The target is DnaK suppressor protein from Nonomuraea glycinis, possibly a single domain of it.

Target sequence: MTEMSPSERATIHELLDADRKQTTARVAMLRSDLDEITSSSALTGADDEHDPEGSSTAFERAHAQSLLDQALNHLGELDEAVERLRDGSYGICVKCGNRIPVERLLILPAARTCVLCAPRRR

Starting binder, a 70-residue minibinder: SKEEEEARLRAILRGVFLKITATQKKIDAVEDKRSFSPDSLKTLSELVTTRSKLKALKIETYEKIQEVKQ

Folding the sequences together gives this model.
């Protein structure tokens, strides 16, 4: 069903693999950041209830947690893209069923939709 | 000192984070145009490449922080 050349398909696989490696490293980094924030709070800030650093620590934790959630979601998208390559459905928009242009897939290899069906960003 | 070098590296991380955020906003704006044009695809490609390089720099900077802390 796909009209991608073998070269384009190989490129897509390499892009997905590279992105997955980078995202896995980011997950590890963010988990380590969260552990470090927790350990630092236990050692220094737990007994200083009026410390502005305590407020900054809560912001850092919430920020790191948000980034971790995004990275984990992206890993899921990458795994789904690999599954679509395996089962032959890769490159078909999940919303409208039209073929996603290969140019878009080369830029966004985990894309599930054509640009017309892409979610609105607010 | 180790503390000064770590602080310098964390300042770099904050700057890279801001650049990633700004780049993502530009990506979102291109996607919101709902355009297949070659100009839109070229702009998207450049922005995605920039984001990827910034994410790589973020990881590299984080690794340097871990080295300083050892």
């Amino acid at each position: 069903m796909t009209e991608m050349s073998p070269s384009e398909r190989a490129t897509i696989h390499e892009l997905l693999d590279a992105d997955r490696k980078q995202t896995t490293a980011r997950v590890a980094m963010l988990r380590s950041d969260l552990d470090e924030i927790t350990s630092s709070s236990a050692l220094t800030g737990a007994d200083d209830e009026h410390d502005p650093e305590g407020s900054s620590t809560a912001f850092e934790r919430a920020h790191a947690q948000s980034l971790l959630d995004q990275a984990l979601n992206h890993l899921g998208e990458l795994d789904e893209a690999v599954e679509r390559l395996r089962d032959g459905s890769y490159g078909i928009c999940v919303k409208c069923g039209n073929r996603i242009p290969v140019e878009r897939l080369l830029i966004l290899p985990a894309a599930r939709t054509c640009v017309l069906c892409a979610p609105r960003r607010r | 000192s180790k503390e000064e070098e770590e602080a310098r590296l964390r300042a770099i991380l904050r700057g890279v984070f801001l650049k990633i955020t700004a780049t993502q906003k530009k990506i979102d704006a291109v996607e919101d145009k709902r355009s297949f044009s070659p100009d839109s695809l070229k702009t998207l490609s450049e922005l995605v490449t920039t984001r990827s390089k910034l994410k790589a720099l973020k990881i590299e900077t984080y690794e340097k922080i871990q080295e300083v802390k050892q």

Every structure described here was computed, and every change in binding is a prediction, not a measurement.

## Leucine 41 to valine

The first candidate carried one substitution, leucine 41 to valine, near the start of the binder's second helix. In the parent, here the starting design, Leu41 made only light contact with the target's Glu103 and Ile107.

Predicted binding verdict, leucine 41 to valine in the binder: much worsened. The parent was kept. Val41 could not be placed against the target with any confidence, so its contacts are unknown. Valine is smaller than leucine and perhaps filled the space beside Ile107 less well, though the light original contact hardly accounts for so large a loss.

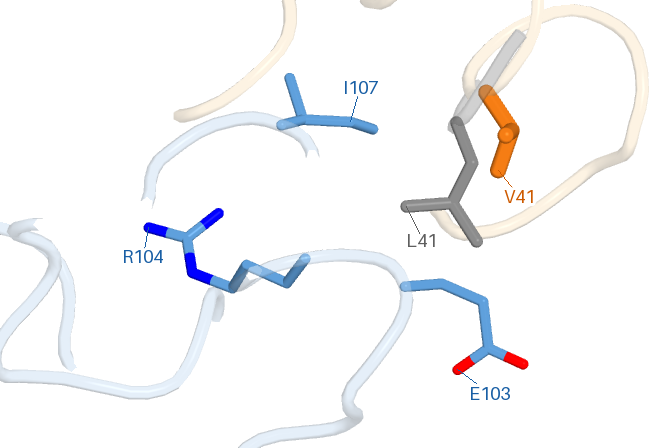
Leucine 41 to valine, with the old side chain in gray, the new one in orange, and the target's Glu103, Arg104 and Ile107 in blue. Throughout, dashed lines are the polar contacts of just the one model drawn; only those that persist from model to model count as bonds in the text.

## Arginine 34 to serine

The next candidate changed arginine 34 to serine, in the loop joining the binder's two helices. The side chain of Arg34 hydrogen-bonded to the target's backbone at Val115 and Ala118 and lay against Leu116 and Ala118. It also sat near the target's Arg120, a neighbor of like charge.

Arginine 34 to serine appeared, in the prediction, to impair binding to the target severely. The parent stood. No reliable position emerged for Ser34. Serine is polar but much shorter, so it probably could not span the same stretch of backbone.

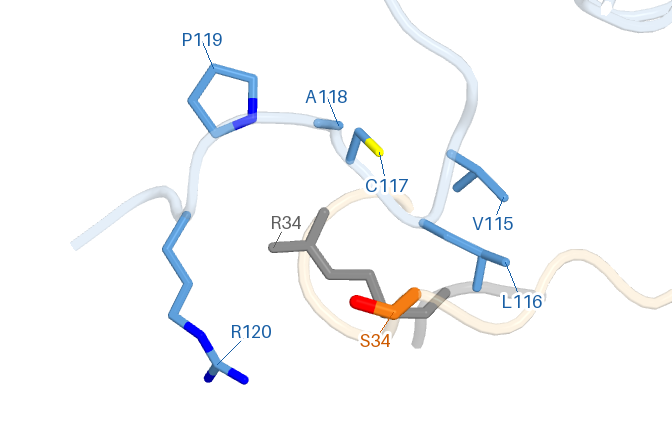
Arginine 34 to serine, shown with the target's Val115, Leu116, Cys117, Ala118, Pro119 and Arg120.

## Glutamate 6 to asparagine

This candidate replaced glutamate 6 with asparagine, near the beginning of the binder's first helix. Glu6 had no lasting contact with the target.

For binding to the target, glutamate 6 to asparagine was predicted to be neutral, and the parent was retained. Asn6 made no lasting contact either. Removing a negative charge here probably mattered little because the side chain was not engaged with the target.

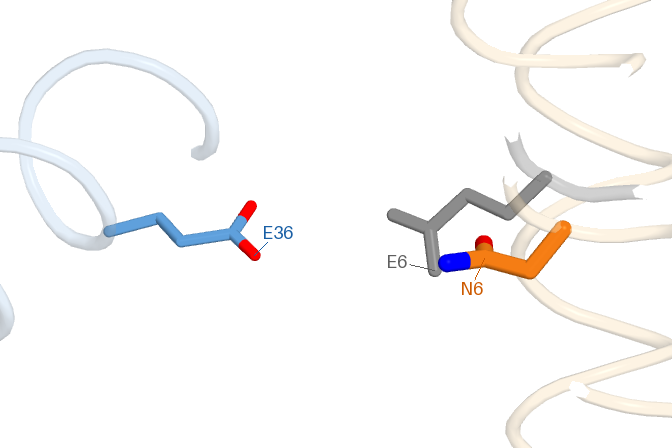
Glutamate 6 to asparagine, shown with the target's Glu36.

## Leucine 18 to asparagine with lysine 55 to phenylalanine

Two substitutions were made together: leucine 18 to asparagine in the first helix and lysine 55 to phenylalanine in the second. Leu18 had no lasting contact with the target. Lys55 lay along the target's Arg26, placing two positive charges close together.

Once the double variant was considered, binding of the binder to the target was expected to increase greatly relative to the parent. Both substitutions were carried forward. Phe55 rested on the target's Gln22 as well as Arg26, while Asn18 stayed out of contact. Elsewhere, the binder's Tyr62 now also lay against the target's Asp33. Exchanging a repelling charge for an aromatic surface is a plausible source of the gain, but the two changes were not tested separately.

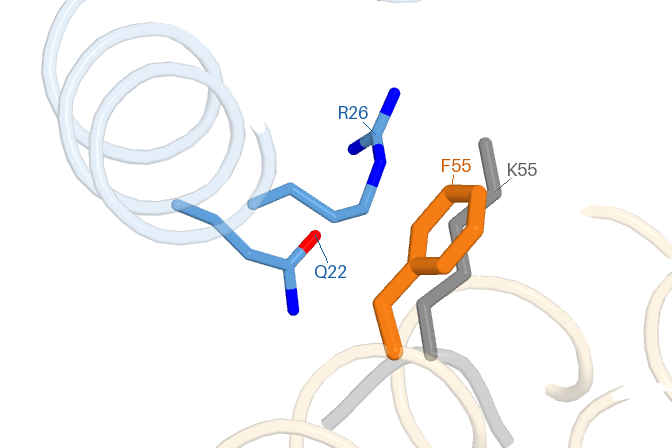
Lysine 55 to phenylalanine, shown with the target's Gln22 and Arg26.

## Aspartate 32 to glycine

From this new parent, a candidate changed aspartate 32 to glycine at the end of the binder's first helix. Asp32 made only slight contact with the target's Pro119, Arg120 and Arg121.

Predicted binding verdict, aspartate 32 to glycine in the binder: much worsened. The substitution was dropped. The model gave no dependable placement for Gly32. Glycine removes a negative charge from the vicinity of two target arginines, which may be part of the reason.

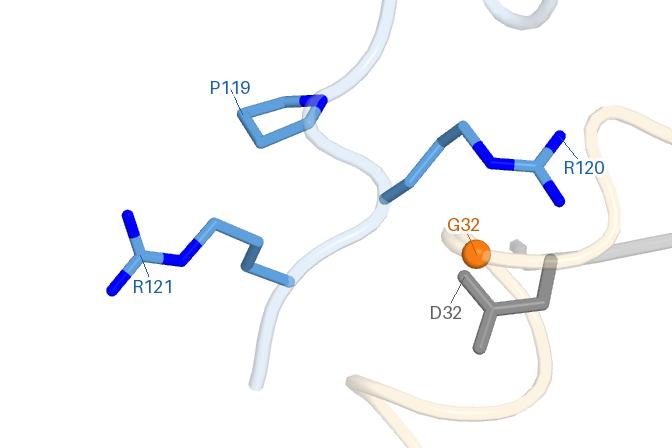
Aspartate 32 to glycine, shown with the target's Pro119, Arg120 and Arg121.

## Glutamate 31 to glutamine with phenylalanine 36 to valine

This candidate combined glutamate 31 to glutamine, late in the first helix, with phenylalanine 36 to valine in the connecting loop. Glu31 formed a salt bridge with the target's Arg104, and Phe36 lay against the target's Pro101.

The pair appeared, by prediction, to impair binding to the target severely, and the parent remained in place. Gln31 kept only faint contact with Arg104, Leu108 and Val115, while Val36 moved onto Val115. The binder's Lys58 gained a salt bridge with the target's Asp33, but Arg10 lost its own to that residue. Val48 came away from Ile107, and Tyr62 from Asp33. Glutamine is neutral and cannot form the salt bridge to Arg104, a likely contributor, although this candidate alone cannot divide the blame.

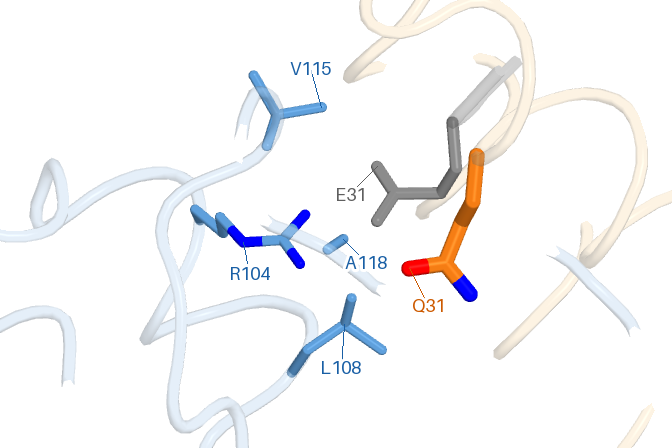
Glutamate 31 to glutamine, shown with the target's Arg104, Leu108, Val115 and Ala118.

## Aspartate 28 to asparagine

The next substitution was aspartate 28 to asparagine, in the later part of the first helix. In the current parent, Asp28 lay against the target's Arg121.

For binding to the target, aspartate 28 to asparagine was predicted to be neutral, so the parent did not change. Asn28 rested on Arg121 just as the aspartate had. The two side chains are nearly the same size, which probably preserved the contact despite the lost charge.

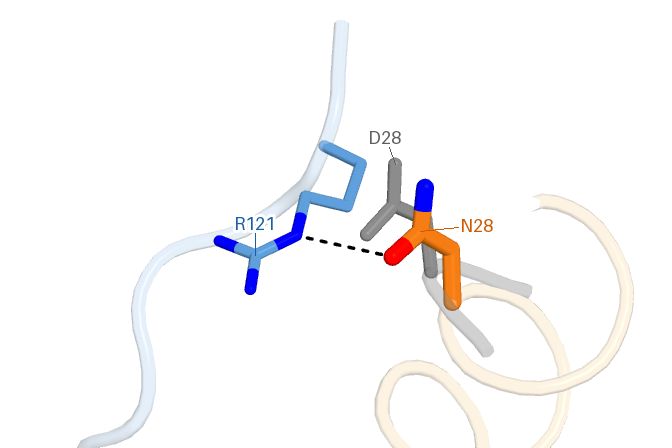
Aspartate 28 to asparagine, shown with the target's Arg121.

## Arginine 34 to alanine

Here arginine 34 in the loop became alanine. The parent's Arg34 still hydrogen-bonded through its side chain to the backbone of the target's Val115 and Ala118, and still covered Leu116 and Ala118 with Arg120 close by.

Once the arginine 34 to alanine variant was considered, binding of the binder to the target was expected to decrease greatly relative to the parent, which was kept. Ala34 had no trustworthy position in the model. Alanine's small, nonpolar side chain cannot make hydrogen bonds, so those to the target's backbone would be lost.

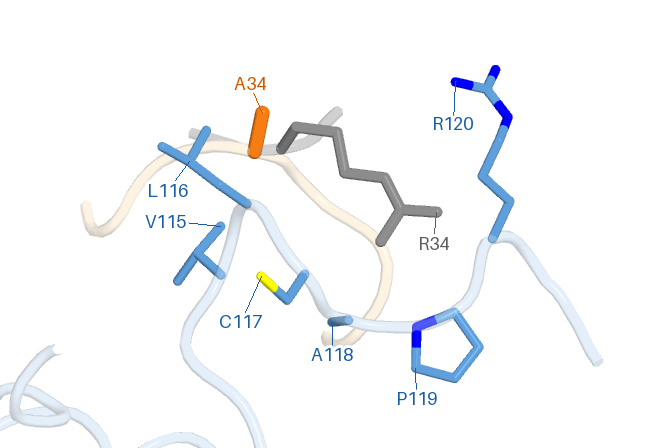
Arginine 34 to alanine, shown with the target's Val115, Leu116, Cys117, Ala118, Pro119 and Arg120.

## Phenylalanine 36 to leucine

This candidate changed phenylalanine 36 to leucine, in the same loop. Phe36 lay against the target's Pro101.

Predicted binding verdict, phenylalanine 36 to leucine in the binder: steady. The parent was retained. Leu36 touched Pro101 and also Val115. Both side chains are sizable and hydrophobic, which probably explains why one could stand in for the other.

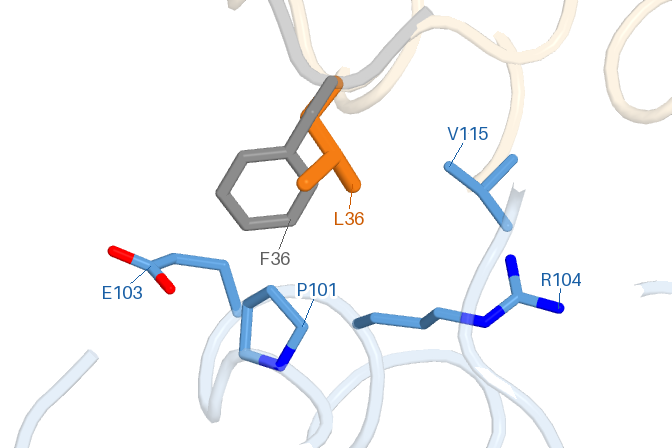
Phenylalanine 36 to leucine, shown with the target's Pro101, Glu103, Arg104 and Val115.

## Arginine 10 to valine

Arginine 10, in the first helix, was replaced by valine. Arg10 formed salt bridges with two acidic residues of the target, Asp33 and Glu36.

Arginine 10 to valine appeared, in the prediction, to impair binding to the target severely, and it was not carried forward. Val10 only grazed the target's Phe59, while the binder's Phe36 gained contact with Val115. Valine has no charge with which to answer the acidic pair, and the new hydrophobic contacts evidently did not compensate in the model.

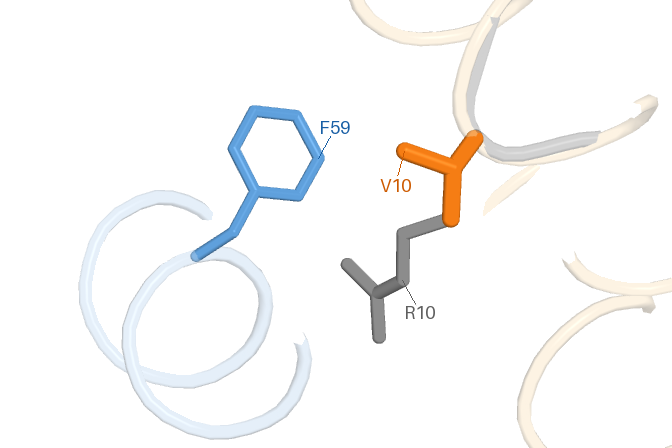
Arginine 10 to valine, with the old binder laid onto the new pose, shown with the target's Phe59.

## Arginine 34 to tyrosine with phenylalanine 55 to glutamine

Two positions changed together: arginine 34 to tyrosine in the loop and phenylalanine 55 to glutamine in the second helix. Arg34 held the target's Val115 and Ala118 by their backbone, as before, and Phe55 lay over the target's Gln22 and Arg26.

For binding to the target, the combination was predicted to be strongly detrimental. The parent stayed as it was. Neither Tyr34 nor Gln55 could be positioned reliably. Tyrosine lacks arginine's positive charge and glutamine lacks phenylalanine's aromatic ring, so either change could have contributed; the result does not separate them.

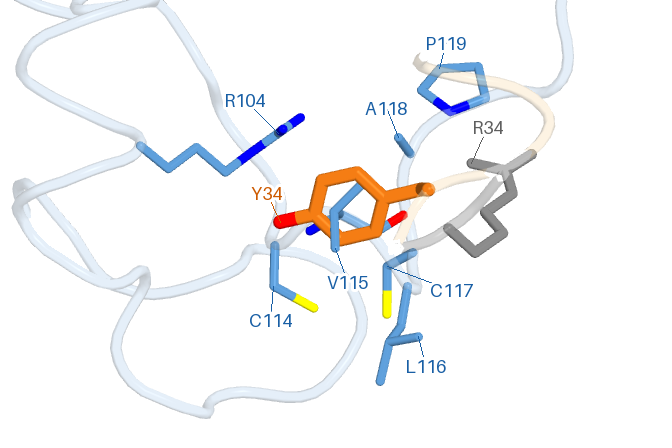
Arginine 34 to tyrosine, shown with the target's Arg104, Cys114, Val115, Leu116, Cys117, Ala118 and Pro119.

## Aspartate 28 to glutamate

At position 28 of the first helix, aspartate was changed to glutamate. The parent's Asp28 lay against the target's Arg121.

Once the aspartate 28 to glutamate variant was considered, binding of the binder to the target was expected to decrease greatly relative to the parent, which was kept. Yet Glu28 still lay against Arg121, and the binder's Arg34 gained contact with Arg120. These contacts do not explain the loss. Glutamate has the same charge but is longer, so a size limit is possible, no more than that.

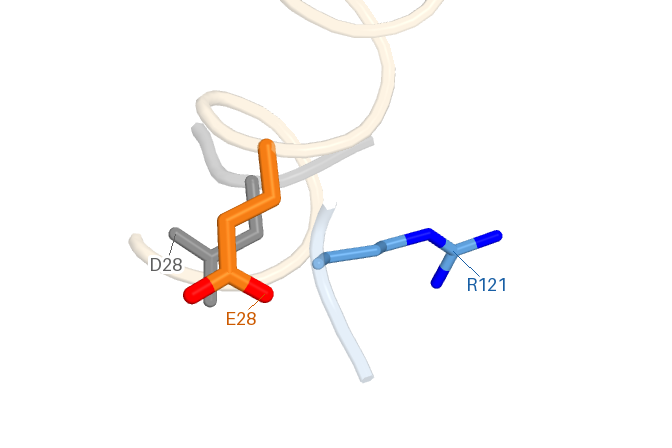
Aspartate 28 to glutamate, shown with the target's Arg121.

## Phenylalanine 17 to arginine

The next candidate changed phenylalanine 17 to arginine, midway along the first helix. Phe17 rested on the target's His63 and Leu67.

Predicted binding verdict, phenylalanine 17 to arginine in the binder: improved. The gain was clear, and Arg17 joined the parent. In this model Arg17 had no lasting contact of its own. The binder's Phe36 gained contact with Val115 and Leu116, while Arg10 lost its salt bridge with Asp33. This mixed exchange leaves the improvement largely unexplained.

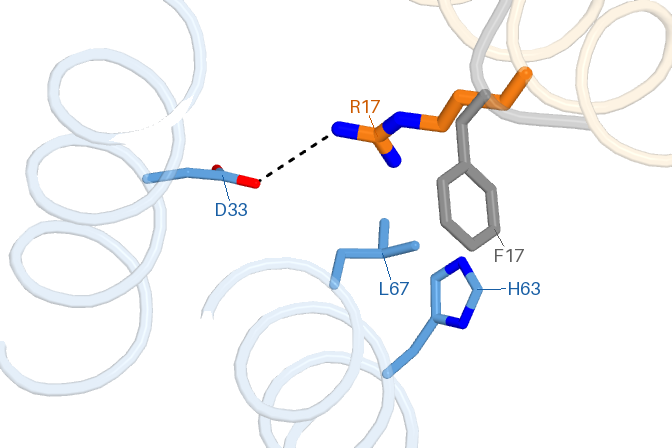
Phenylalanine 17 to arginine, shown with the target's Asp33, His63 and Leu67.

## Arginine 17 to tryptophan with lysine 69 to arginine

This candidate paired arginine 17 to tryptophan in the first helix with lysine 69 to arginine near the end of the second. Arg17 had no lasting contact with the target, whereas Lys69 formed a salt bridge with the target's Glu36.

The pair appeared, by prediction, to impair binding to the target severely, and neither substitution was kept. Trp17 covered Asp33, Ala64 and Leu67, but Arg69 barely met Glu36, and the binder's Ile59 lost contact with Arg26. The weakened charge pairing at Glu36 may have contributed; the share due to each substitution is unknown. Broader contact at position 17 was not enough to rescue the candidate.

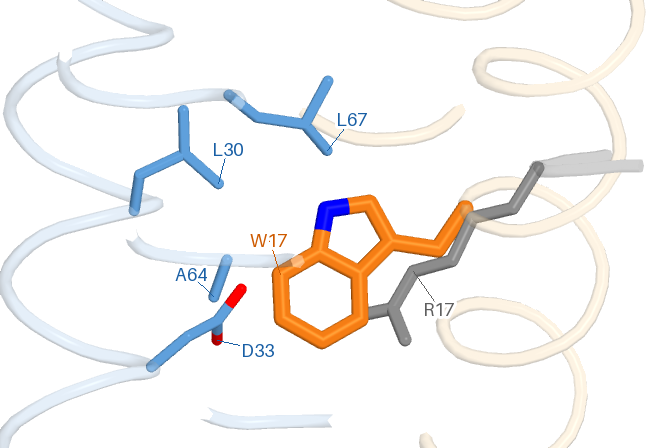
Arginine 17 to tryptophan, shown with the target's Leu30, Asp33, Ala64 and Leu67.

## Glutamate 31 to lysine

Glutamate 31, late in the first helix, became lysine. Glu31 formed a salt bridge with the target's Arg104.

For binding to the target, glutamate 31 to lysine was predicted to be strongly detrimental, and the parent was retained. Lys31 had no well-determined place in the complex. The likely reason is charge reversal: a positive side chain would repel Arg104 where a negative one had attracted it.

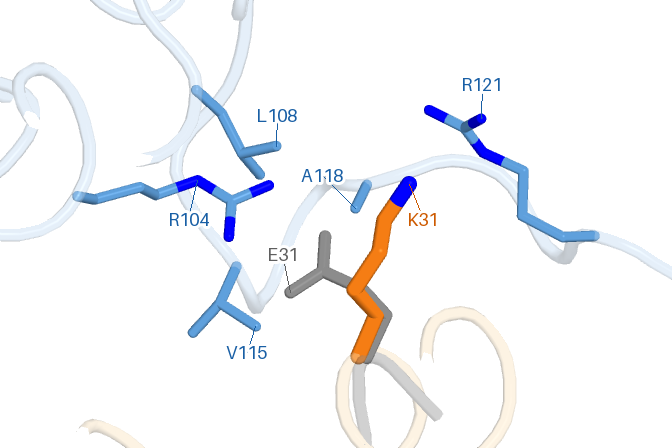
Glutamate 31 to lysine, shown with the target's Arg104, Leu108, Val115, Ala118 and Arg121.

## Lysine 58 to glutamate

This candidate changed lysine 58 to glutamate, in the second helix. Lys58 lay against the target's Met29.

Once the lysine 58 to glutamate variant was considered, binding of the binder to the target was expected to increase relative to the parent, by a clear margin. Glu58 was carried forward. It kept the contact with Met29 and added a salt bridge with the target's Arg26. The binder's Arg10 regained its salt bridge with Asp33, Arg14 came to rest on Glu60, and Arg17 on Leu67. The new attraction between opposite charges at Arg26 is a reasonable explanation for at least part of the gain.

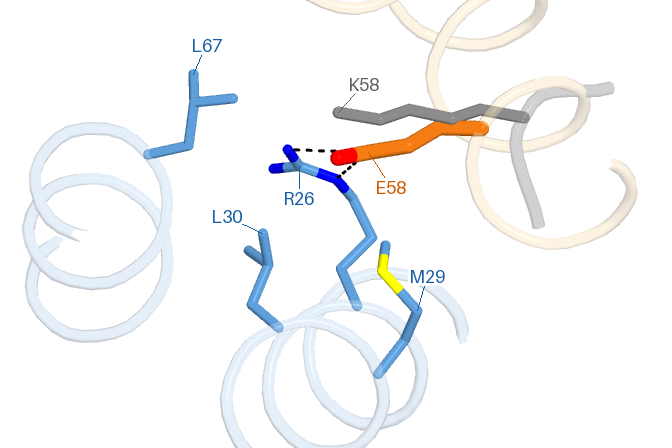
Lysine 58 to glutamate, shown with the target's Arg26, Met29, Leu30 and Leu67.

## Leucine 13 to glycine

Leucine 13, in the first helix, was replaced by glycine. Leu13 made only marginal contact with the target's Asp33.

Predicted binding verdict, leucine 13 to glycine in the binder: steady. The parent was kept. Gly13 had no lasting contact with the target. Little was probably lost because a hydrophobic leucine had little to offer an acidic neighbor.

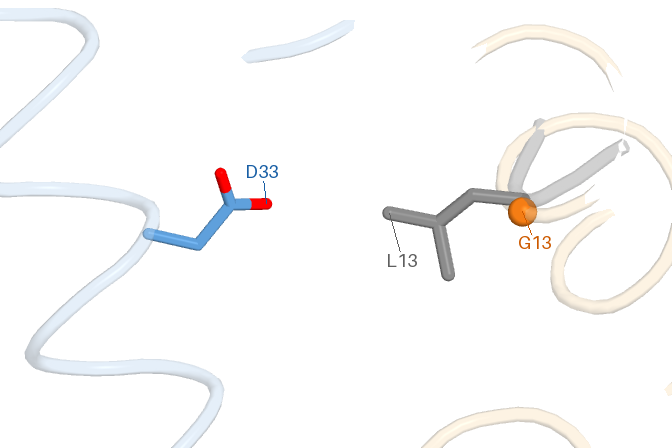
Leucine 13 to glycine, shown with the target's Asp33.

## Phenylalanine 36 to valine

The loop substitution phenylalanine 36 to valine was now tried alone. In the current parent, Phe36 lay against the target's Pro101 and Glu103.

Phenylalanine 36 to valine appeared, in the prediction, to have no effect on binding to the target. The parent was unchanged. Val36 had only a light touch on Val115. Valine is smaller but still hydrophobic, which may be sufficient at this position.

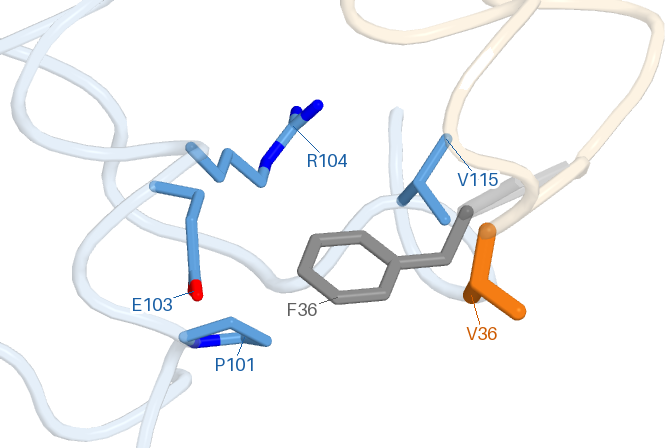
Phenylalanine 36 to valine, shown with the target's Pro101, Glu103, Arg104 and Val115.

## Leucine 44 to methionine

This candidate changed leucine 44 to methionine, in the second helix. Leu44 lay against the target's Ile107 and Leu108.

For binding to the target, leucine 44 to methionine was predicted to be neutral, and the parent was retained. Met44 covered the same two residues, although the binder's Arg34 lost its hydrogen bond to the backbone of Val115. Methionine is also hydrophobic and of similar size, which probably kept the main contact intact.

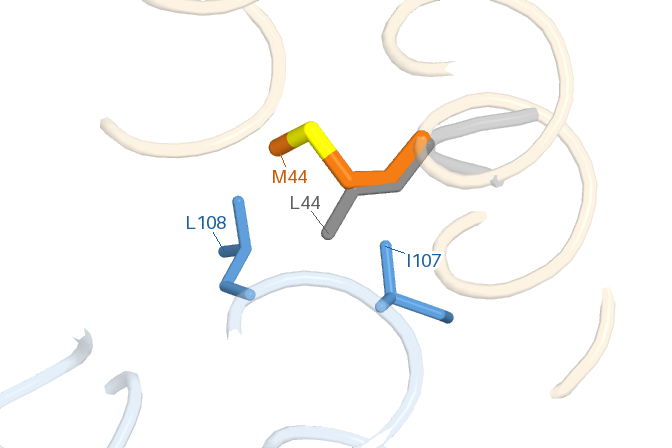
Leucine 44 to methionine, shown with the target's Ile107 and Leu108.

## The best design

The best design was the parent carrying Arg17, Asn18, Phe55 and Glu58, predicted to bind far better than the starting design.

Final binder: SKEEEEARLRAILRGVRNKITATQKKIDAVEDKRSFSPDSLKTLSELVTTRSKLFALEIETYEKIQEVKQ

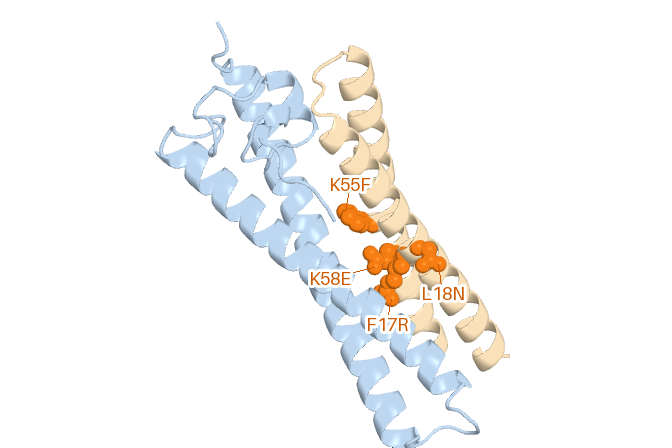
The whole final complex, with the target in pale blue, the binder in pale orange, and the side chains that differ from the start as orange spheres.

## What this target wants from a binder

The predictions favor a binder that matches charge at the edges of the interface and places hydrophobic side chains between them. On the first helix, Arg10 should stay, facing the target's acidic Asp33, Glu36 and Glu60. Position 17 favored arginine over phenylalanine; in the final model Arg17 paired with Asp33. Tryptophan there failed only in company with a change at Lys69, so it remains in doubt. Lys69 itself is best kept opposite Glu36.

Near the target's basic residues, the binder needs acids. Glu31 belongs opposite Arg104: lysine failed alone, and glutamine failed alongside a change at position 36. Glu58 suits Arg26. Position 28, beside Arg121, accepted aspartate or asparagine but not the longer glutamate. Asp32 should not become glycine.

In the loop, Arg34 is the side chain to protect. Serine and alanine both failed there, as did tyrosine in a paired change. Its value probably lies in reaching the target's backbone around Val115 and Ala118, although losing the Val115 bond alone came with no predicted penalty. Position 36 needs only a hydrophobic side chain: phenylalanine, leucine and valine came out level when compared singly.

On the second helix, Leu41 and position 44 serve the hydrophobic patch at Ile107. Valine was poor at 41, whereas leucine and methionine were equivalent at 44. Phenylalanine at 55, over Gln22 and Arg26, is favored with some doubt, since it was only ever tested alongside another change. Positions 6 and 13 touch little and tolerated substitution, leaving room for other design needs.

What to avoid is a positive charge facing Arg104, a short side chain in place of Arg34, and the loss of Arg10's charge. Added contact is not a reliable guide by itself: some candidates kept or gained contacts and were still predicted to bind much worse.